# Side-chain swaps in a minibinder for a phasin family protein

The target is a phasin family protein from Desulfobacterales, possibly a single domain of it.

Target sequence: MENQKLIKQAVDFQRNAFNNAFQAVVLFQDQAERATKTILDQANLVPEEGKNLIGTWTENYKKGLNQYKEAVDAGFNRIEEFLGAAH

Starting binder: MSKKISFKELLKEVLKLLSEADPDNFIDVIDEVFSLLESYFKSLGKDDVVEELKDIEEVLKEILESDNFNNSGLSFLVATSKAFAKSLLDALES

The two are predicted to dock like this:
């Protein structure tokens, strides 16, 4: 009876697909941050108000992404505990 | 040095483009955003900044065009970018 093994494999596949997609989002964010730093390094050409706004929203965006990743990981952990535990 | 548009006006236009993006046009939005940024710094004689921005845009487009990045992942990226762009626009206009 291999149905439980197939279900676990399907869940693992979905988790890996999510992780790969999230990795691409992180890589995109890394380059967006590089662009932000390139602009902000032009201190004489960029007003201080703009630097503070960009910096604050960049940090909040990164925190939101990490919190979302943690919530999804927690969800997969519970599913895998359910499937893998002695039940 | 005097310039035709202020940094605040540049930022508003960039954020407006991002706030109106969707998965179907996100690569084109990135293109337009980087074109605006490059034009601004080109007008200030900052060719080194322009070249760095061109390099960064190339990598961003490669990531967006890579492979197994499915519609759900792209929708994530677009939705989060839109949400933060709208918040920043609201702050600038308040």
């Amino acid at each position: 009876m291999e149905n439980q093994k197939l279900i676990k494999q399907a869940v693992d596949f979905q988790r890996n697909a999510f992780n790969n997609a999230f990795q691409a989002v992180v890589l995109f964010q890394d380059q967006a941050e590089r662009a932000t730093k390139t602009i902000l390094d032009q201190a004489n050409l960029v007003p201080e108000e703009g630097k503070n706004l960009i910096g604050t929203w960049t940090e909040n965006y990164k925190k939101g992404l990490n919190q979302y990743k943690e919530a999804v990981d927690a969800g997969f952990n519970r599913i895998e505990e359910f499937l893998g535990a002695a039940h | 040095m005097s310039k035709k548009i202020s940094f605040k006006e540049l930022l508003k236009e960039v954020l407006k483009l991002l706030s109106e993006a969707d998965p179907d046009n996100f690569i084109d939005v990135i293109d337009e955003v980087f074109s605006l940024l490059e034009s601004y710094f080109k007008s200030l004689g900052k060719d080194d900044v322009v070249e760095e921005l061109k390099d960064i845009e190339e990598v961003l487009k490669e990531i967006l065009e890579s492979d197994n990045f499915n519609n759900s992942g792209l929708s994530f990226l677009v939705a989060t970018s839109k949400a933060f762009a709208k918040s920043l626009l609201d702050a600038l206009e308040s």

All structures and effects here come from computer prediction, and real binding may differ.

## Around target Phe28 and Trp57

The first candidate is I63L, in binder helix 3, where Ile63 rests against target Ala24, Leu27 and Phe28. Next to the starting design, it is predicted to bind about equally well. Leucine keeps target Leu27 and Phe28 but gives up Ala24, so either greasy isomer seems to serve. The starting design remains the current lead.

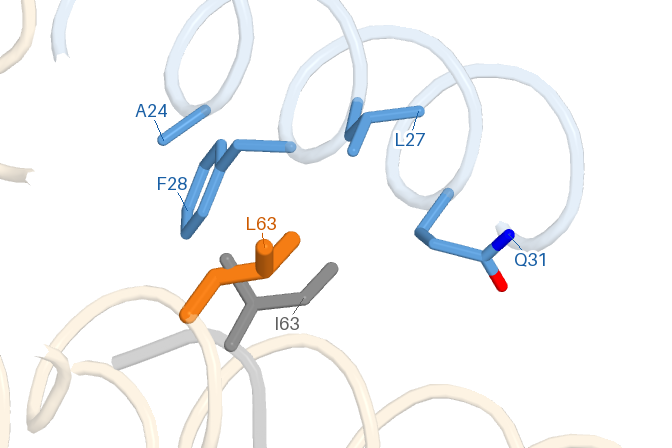
I63L beside target Ala24, Leu27, Phe28 and Gln31, with the old side chain gray, the new one orange and target residues blue. The close-ups each come from a single predicted structure, whose polar contacts are dashed; only those that persist from model to model count as bonds in the text.

Next come L36Q, L77S and F84R together. Binder Leu36, in helix 2, has no stable contact; in helix 4, Leu77 touches target Val25 and Phe28, and Phe84 lies on target Trp57. In the modelled complex, this candidate binds more favorably and becomes the current lead. Gln36 stays off the interface and Ser77 loses target Val25. Arg84 keeps target Trp57, adds Ala32 and hydrogen-bonds to Gln29. That mix of packing and polar bonding may help, though the swaps share the credit.

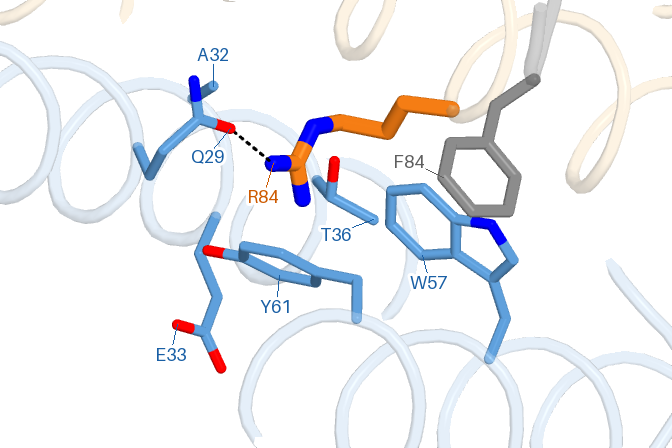
F84R among target Gln29, Ala32 and Trp57, with the old binder overlaid on the new pose.

R84M replaces that arginine, with its contacts to target Gln29, Ala32 and Trp57. The takeaway is that predicted binding deteriorates. Methionine retains only target Trp57, suggesting that a long greasy chain needs arginine's hydrogen-bonding tip here. Arg84 stays.

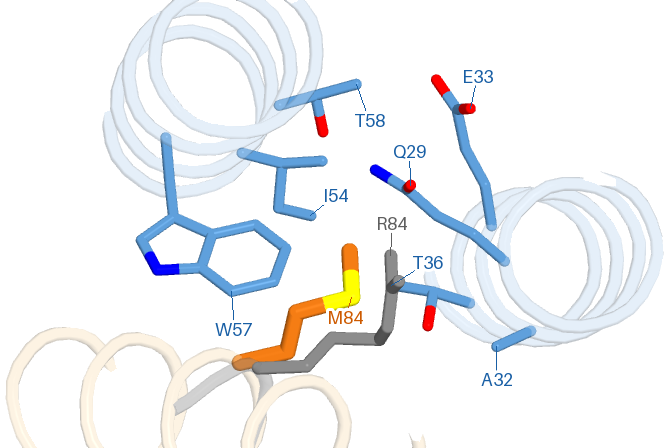
R84M near target Gln29, Ala32 and Trp57.

The next candidate combines L53N, R84K and L92Q. Binder Leu53, in helix 3, grazes target Ala35, Arg84 bonds to target Gln29, and Leu92 touches target Val46. Once these swaps are made, the binder is expected to grip far more loosely, and they are dropped. No reliable pose emerges, so contacts cannot assign blame. Making both leucines polar may cost hydrophobic packing, and lysine lacks arginine's broad, flat tip.

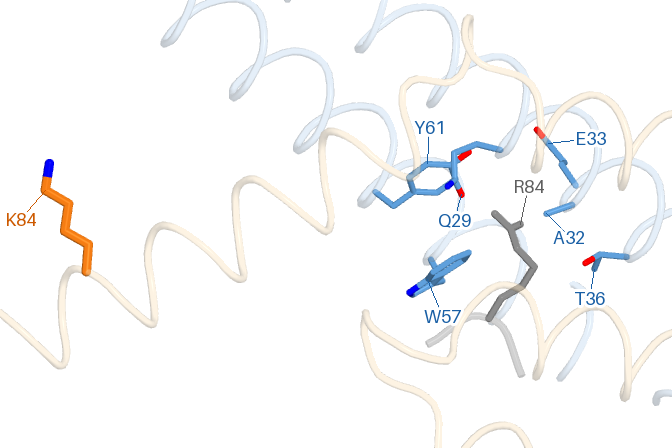
R84K overlaid on the earlier design's pose, near target Gln29 and Trp57.

R84Q puts a neutral amide in place of the arginine spanning target Gln29, Ala32 and Trp57. Its predicted effect is to weaken binding. The pose shifts, and Gln84 lies against target Trp57 and Asn60 with no bond to Gln29. Polarity alone appears insufficient without arginine's reach and shape, so the current lead stands.

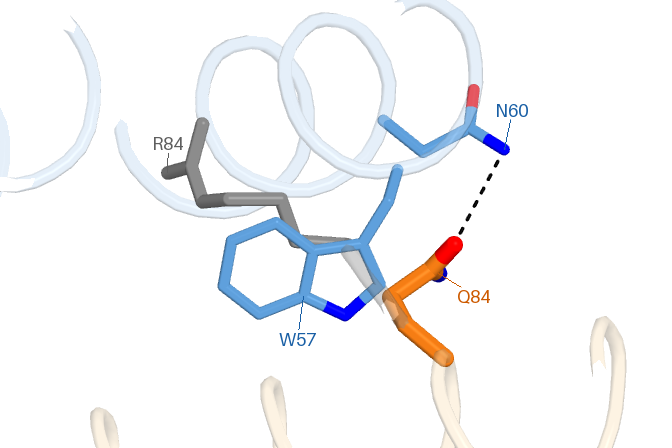
R84Q beside target Trp57 and Asn60, with the old binder overlaid on the new pose.

## The middle helices and the target's Phe28 to Gln42 stretch

L53A trims the binder leucine that just brushes target Ala35. Given this swap, the binder is predicted to bind worse. Alanine makes no lasting contact, but losing so light a touch hardly explains the result; leucine may also brace the binder's own helices. Leu53 is kept.

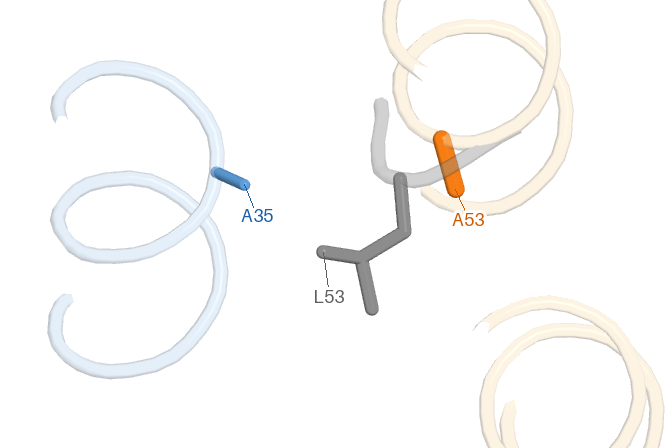
L53A opposite target Ala35.

L60M, S87L and L88V arrive together. Binder Leu60, in helix 3, meets target Phe28 and Gln31. In helix 4, Ser87 grazes target Ile54 and Trp57, while Leu88 sits against target Thr36, Leu40 and Ile54. Compared with the current lead, this candidate is predicted to bind better, and it takes over. Met60 adds target Ala32, Leu87 settles on Trp57, and Val88 only skims its predecessor's partners. Binder Arg84 also gains a hydrogen bond to target Tyr61. Better covering of the tryptophan is a plausible cause, but no swap is isolated.

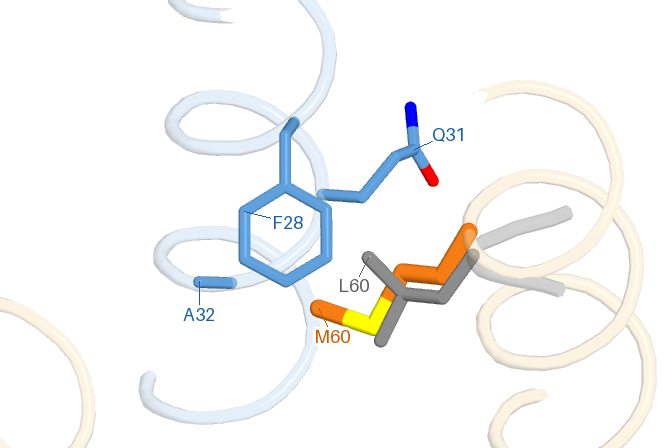
L60M against target Phe28, Gln31 and Ala32.

F41Y adds a hydroxyl to the helix 2 ring that touches target Ile39 and Gln42. In the model, it binds about as favorably as the current lead and is not adopted. Tyr41 keeps both partners and hydrogen-bonds to the backbone of target Ile39. That bond may merely repay the cost of stripping water from the hydroxyl.

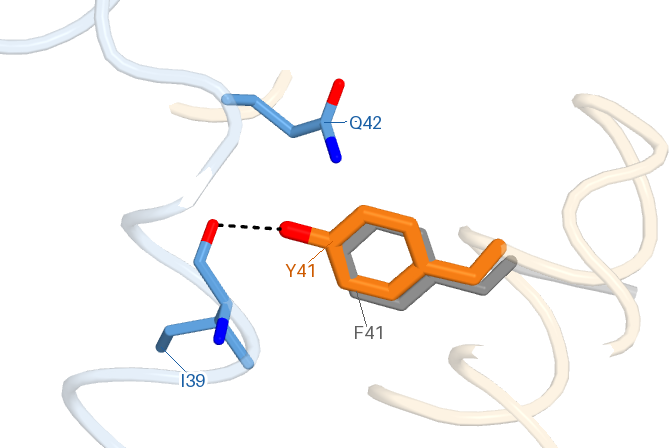
F41Y beside target Ile39 and Gln42.

M60A cuts back the methionine lying on target Phe28, Gln31 and Ala32. Here, predicted binding holds steady. Alanine still meets target Phe28 and Gln31, so the reach to Ala32 appears dispensable, and methionine probably did not drive the earlier gain. The current lead keeps Met60.

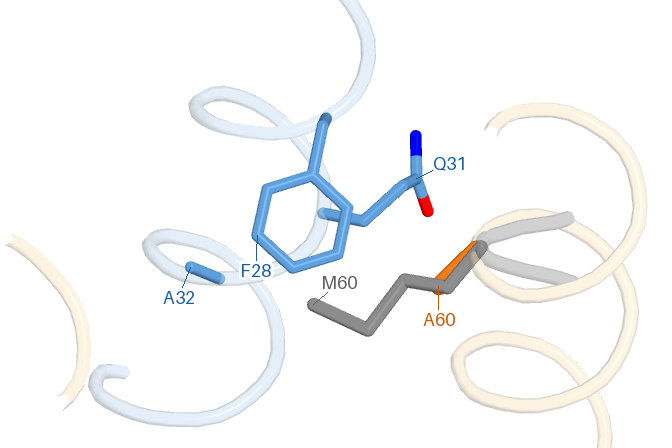
M60A facing target Phe28, Gln31 and Ala32.

S77I changes a helix 4 serine that now touches target Phe28 and hydrogen-bonds to Gln29. With it, the binder is expected to grip more tightly, making this the current lead. Ile77 gives up the bond but covers target Val25 and Phe28, as the original leucine did. This greasy patch seems to prefer a hydrocarbon partner, so the earlier L77S may have been carried by its companions. Binder helix 1 also gains contacts with target Ile39, Gln42 and Leu45.

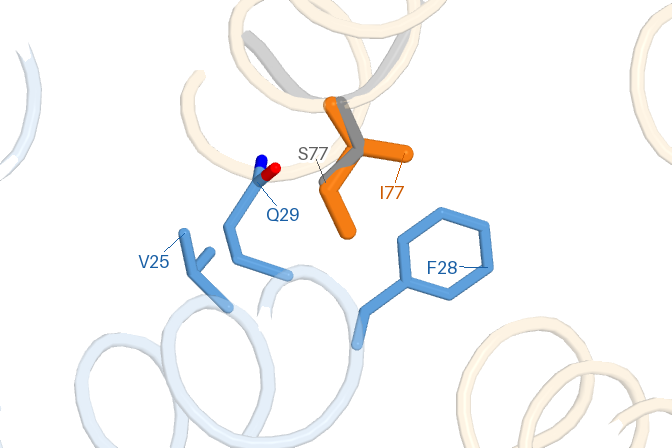
S77I near target Val25, Phe28 and Gln29.

## Other positions on binder helix 2

Y40F removes the hydroxyl from binder Tyr40, which has no persistent target contact. The computed effect is to leave binding about as it is. Phe40 also stays clear of the target, which probably explains the indifference. The swap is not kept.

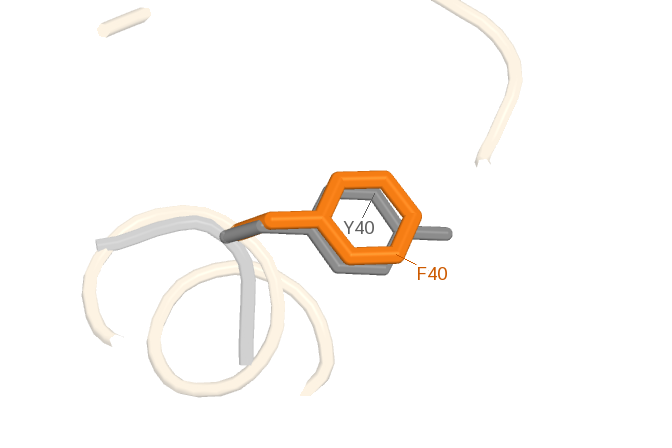
Y40F, with no target residue close enough to draw.

D31I replaces binder Asp31, also out of steady contact, with a hydrophobic residue. The binder is expected to bind no differently. Ile31 finds no partner, and added grease presumably helps little where nothing covers it. The current lead is unchanged.

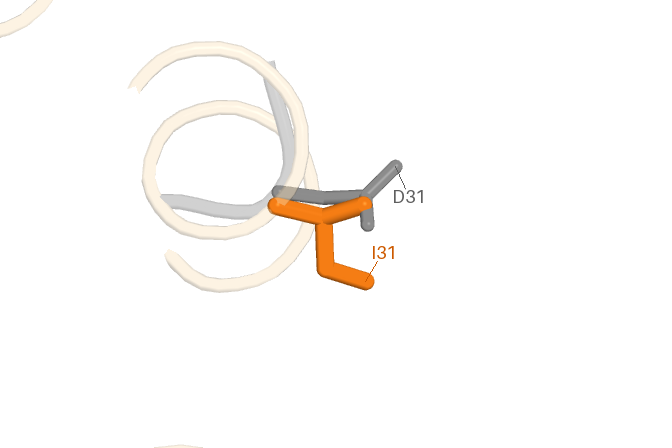
D31I, with no target residue within drawing range.

## Across binder helices 3 and 4 and their connecting loop

L53Q, I63T and R84A form the next candidate. Binder Leu53 now touches target Ile39; Ile63 covers target Ala24, Leu27 and Phe28; and Arg84 bonds to target Gln29 and Tyr61 while lying on Trp57. Next to the current lead, it is predicted to bind far worse and is set aside. The pose moves, leaving Gln53 on target Ala35, Thr63 on Ala24 alone and Ala84 on Trp57 alone. Hydrophobic cover and hydrogen bonds vanish together, and both losses may matter.

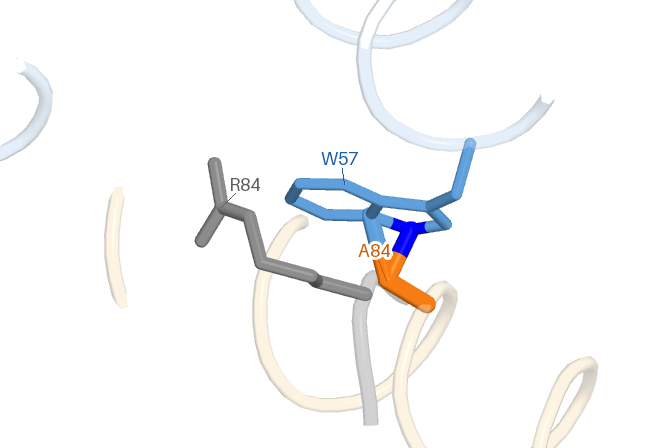
R84A beside target Trp57, with the old binder overlaid on the new pose.

E52Y, I56Y and T80Y introduce tyrosines. Binder Glu52 forms a salt bridge with target Arg34 and touches Thr38; Ile56 meets target Gln31, Arg34 and Ala35; and Thr80 bonds to target Gln29 and touches Trp57. The modelled complex is less favorable, so none is kept. Tyr56 and Tyr80 hydrogen-bond to target Thr38 and Glu33, respectively, but the salt bridge disappears, as do binder Arg84's bonds to target Gln29 and Tyr61. The bulky rings may displace better interactions than they create.

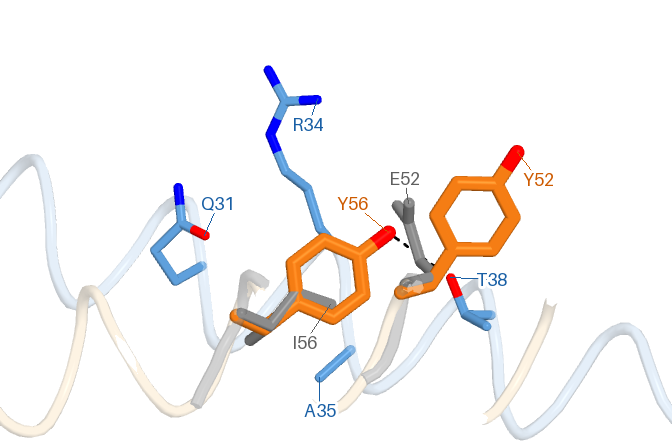
I56Y and E52Y near target Gln31, Arg34, Ala35 and Thr38.

V49I, N68H and F76W follow. Binder Val49 touches target Gln42; the loop residue Asn68 rests on target Asn20 and shares a backbone hydrogen bond with Ala21; and Phe76 meets target Val25, Tyr61 and Leu65. The prediction is that binding deteriorates, and the current lead stands. Ile49 keeps its partner, His68 loses hold of the target, and Trp76 trades target Tyr61 for Tyr68. Either the released loop or the larger ring could be responsible.

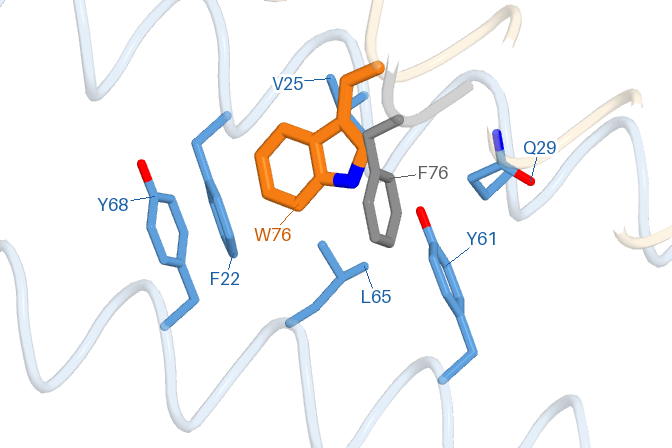
F76W among target Val25, Tyr61, Leu65 and Tyr68.

Another candidate joins M60Y, N68Y and R84N. Binder Met60 lies on target Phe28, Gln31 and Ala32, Asn68 holds target Asn20 and Ala21, and Arg84 links target Gln29 and Tyr61. With these swaps, the expected grip is far looser, and they are discarded. In a shifted pose, Tyr60 bonds to the backbone of target Ala32, but binder Tyr68 loses the bond to target Ala21. Asn84 touches target Trp57 and Tyr61 without hydrogen bonding. Losing arginine probably contributes, as the single swaps there suggest.

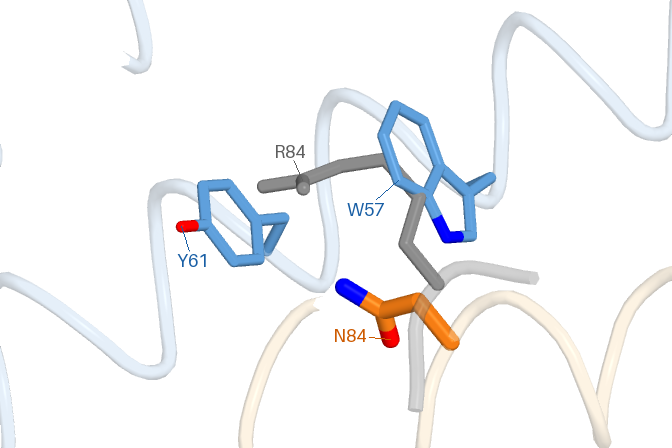
R84N beside target Trp57 and Tyr61, with the old binder overlaid on the new pose.

V59K, N70S and T80I come next. Binder Val59 touches target Leu27 and Gln31, Asn70 grazes target Ala21, and Thr80 bonds to target Gln29 beside Trp57. Together they leave predicted binding about where it is, and are not carried forward. Lys59 loses target Leu27 and brings positive charge near target Arg34, although binder Asp55 gains a salt bridge with that arginine. Ser70 changes little. Ile80 exchanges the hydrogen bond for packing across target Gln29, Trp57, Tyr61 and Leu65. Gains and losses may cancel.

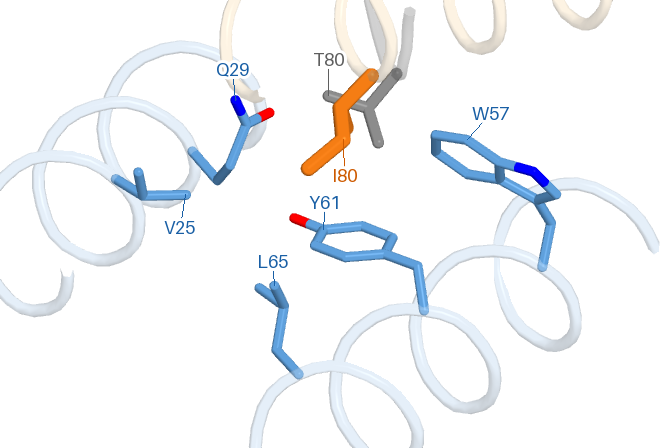
T80I among target Gln29, Trp57, Tyr61 and Leu65.

L37M, N68T and F69E alter helix 2 and the loop. Binder Leu37 touches target Ile39, Asn68 holds target Asn20 and Ala21, and Phe69 skims target Ala24 and Val25. This candidate is predicted to bind worse and is not kept. Met37 preserves its contact, but neither Thr68 nor Glu69 stays on the target, and binder Arg84 loses its bond to target Tyr61. The loop's detachment is a plausible cause.

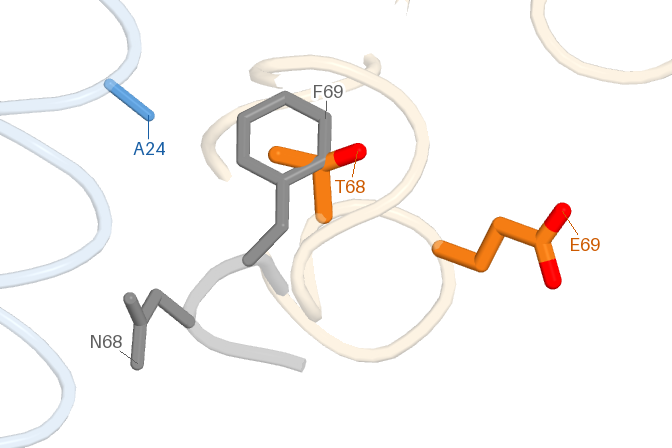
N68T and F69E near target Ala24, with the old binder overlaid on the new pose.

F26I, I56L and V88R span helices 2 to 4. Binder Phe26 meets target Phe28, Ile56 touches target Gln31, Arg34 and Ala35, and Val88 brushes target Thr36, Leu40 and Ile54. Against the current lead, predicted binding is far worse, and the swaps are dropped. There is no dependable pose to inspect. A large charged arginine may fit poorly in that mostly greasy spot, but the other swaps could also contribute.

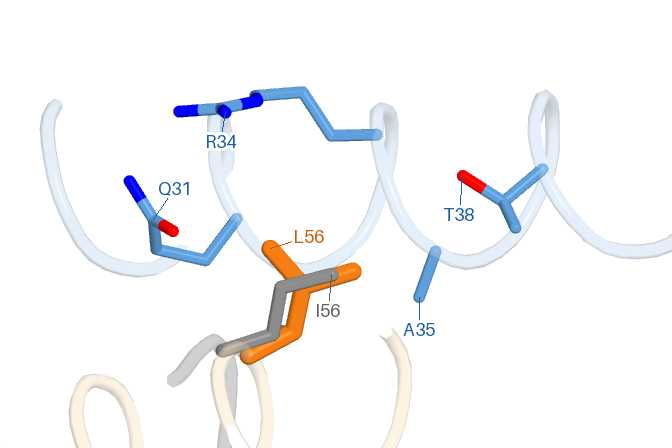
I56L near target Gln31, Arg34, Ala35 and Thr38.

## What the target wants

The best design is the lead reached with S77I. Relative to the start it carries L36Q, L60M, L77I, F84R, S87L and L88V, and it is predicted to bind far better, with a confidently modelled interface.

Final binder: MSKKISFKELLKEVLKLLSEADPDNFIDVIDEVFSQLESYFKSLGKDDVVEELKDIEEVMKEILESDNFNNSGLSFIVATSKARAKLVLDALES

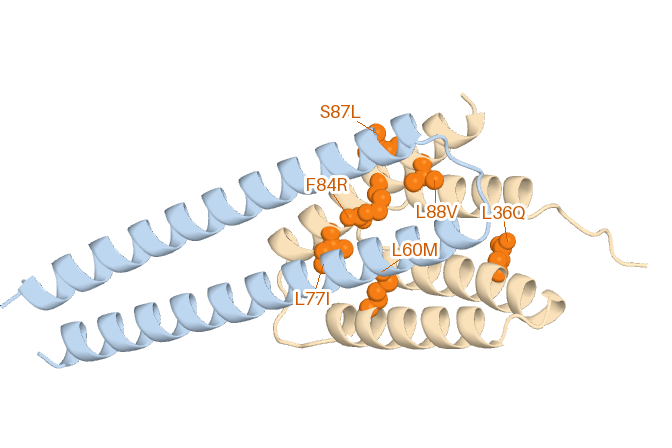
The whole final complex, with the target pale blue, the binder pale orange and side chains that differ from the start as orange spheres.

The predictions favor broad hydrophobic cover with well-placed polar links. Binder Phe26, Ile63, Leu64 and Ile77 gather around target Phe28, while binder Phe7, Leu11, Leu37, Phe41 and Leu53 surround target Ile39. Single swaps support isoleucine over serine at 77 and leucine over alanine at 53. The clearest polar preference is arginine at 84, long enough to lie on target Trp57 and hydrogen-bond to Gln29 and Tyr61.

With less certainty, since they changed only in groups, the predictions favor binder Leu87 on target Trp57, Glu52 paired with target Arg34, and Asn68 holding the loop against target Asn20 and Ala21. There is latitude for leucine at binder position 63, alanine at 60 and tyrosine at 41, while the swaps at 31 and 40 make no evident difference.

The predictions argue against replacing Arg84, shrinking Leu53, making the hydrophobic contacts polar, or crowding in large rings at the expense of existing bonds. An extra hydrogen bond does not by itself bring better predicted binding.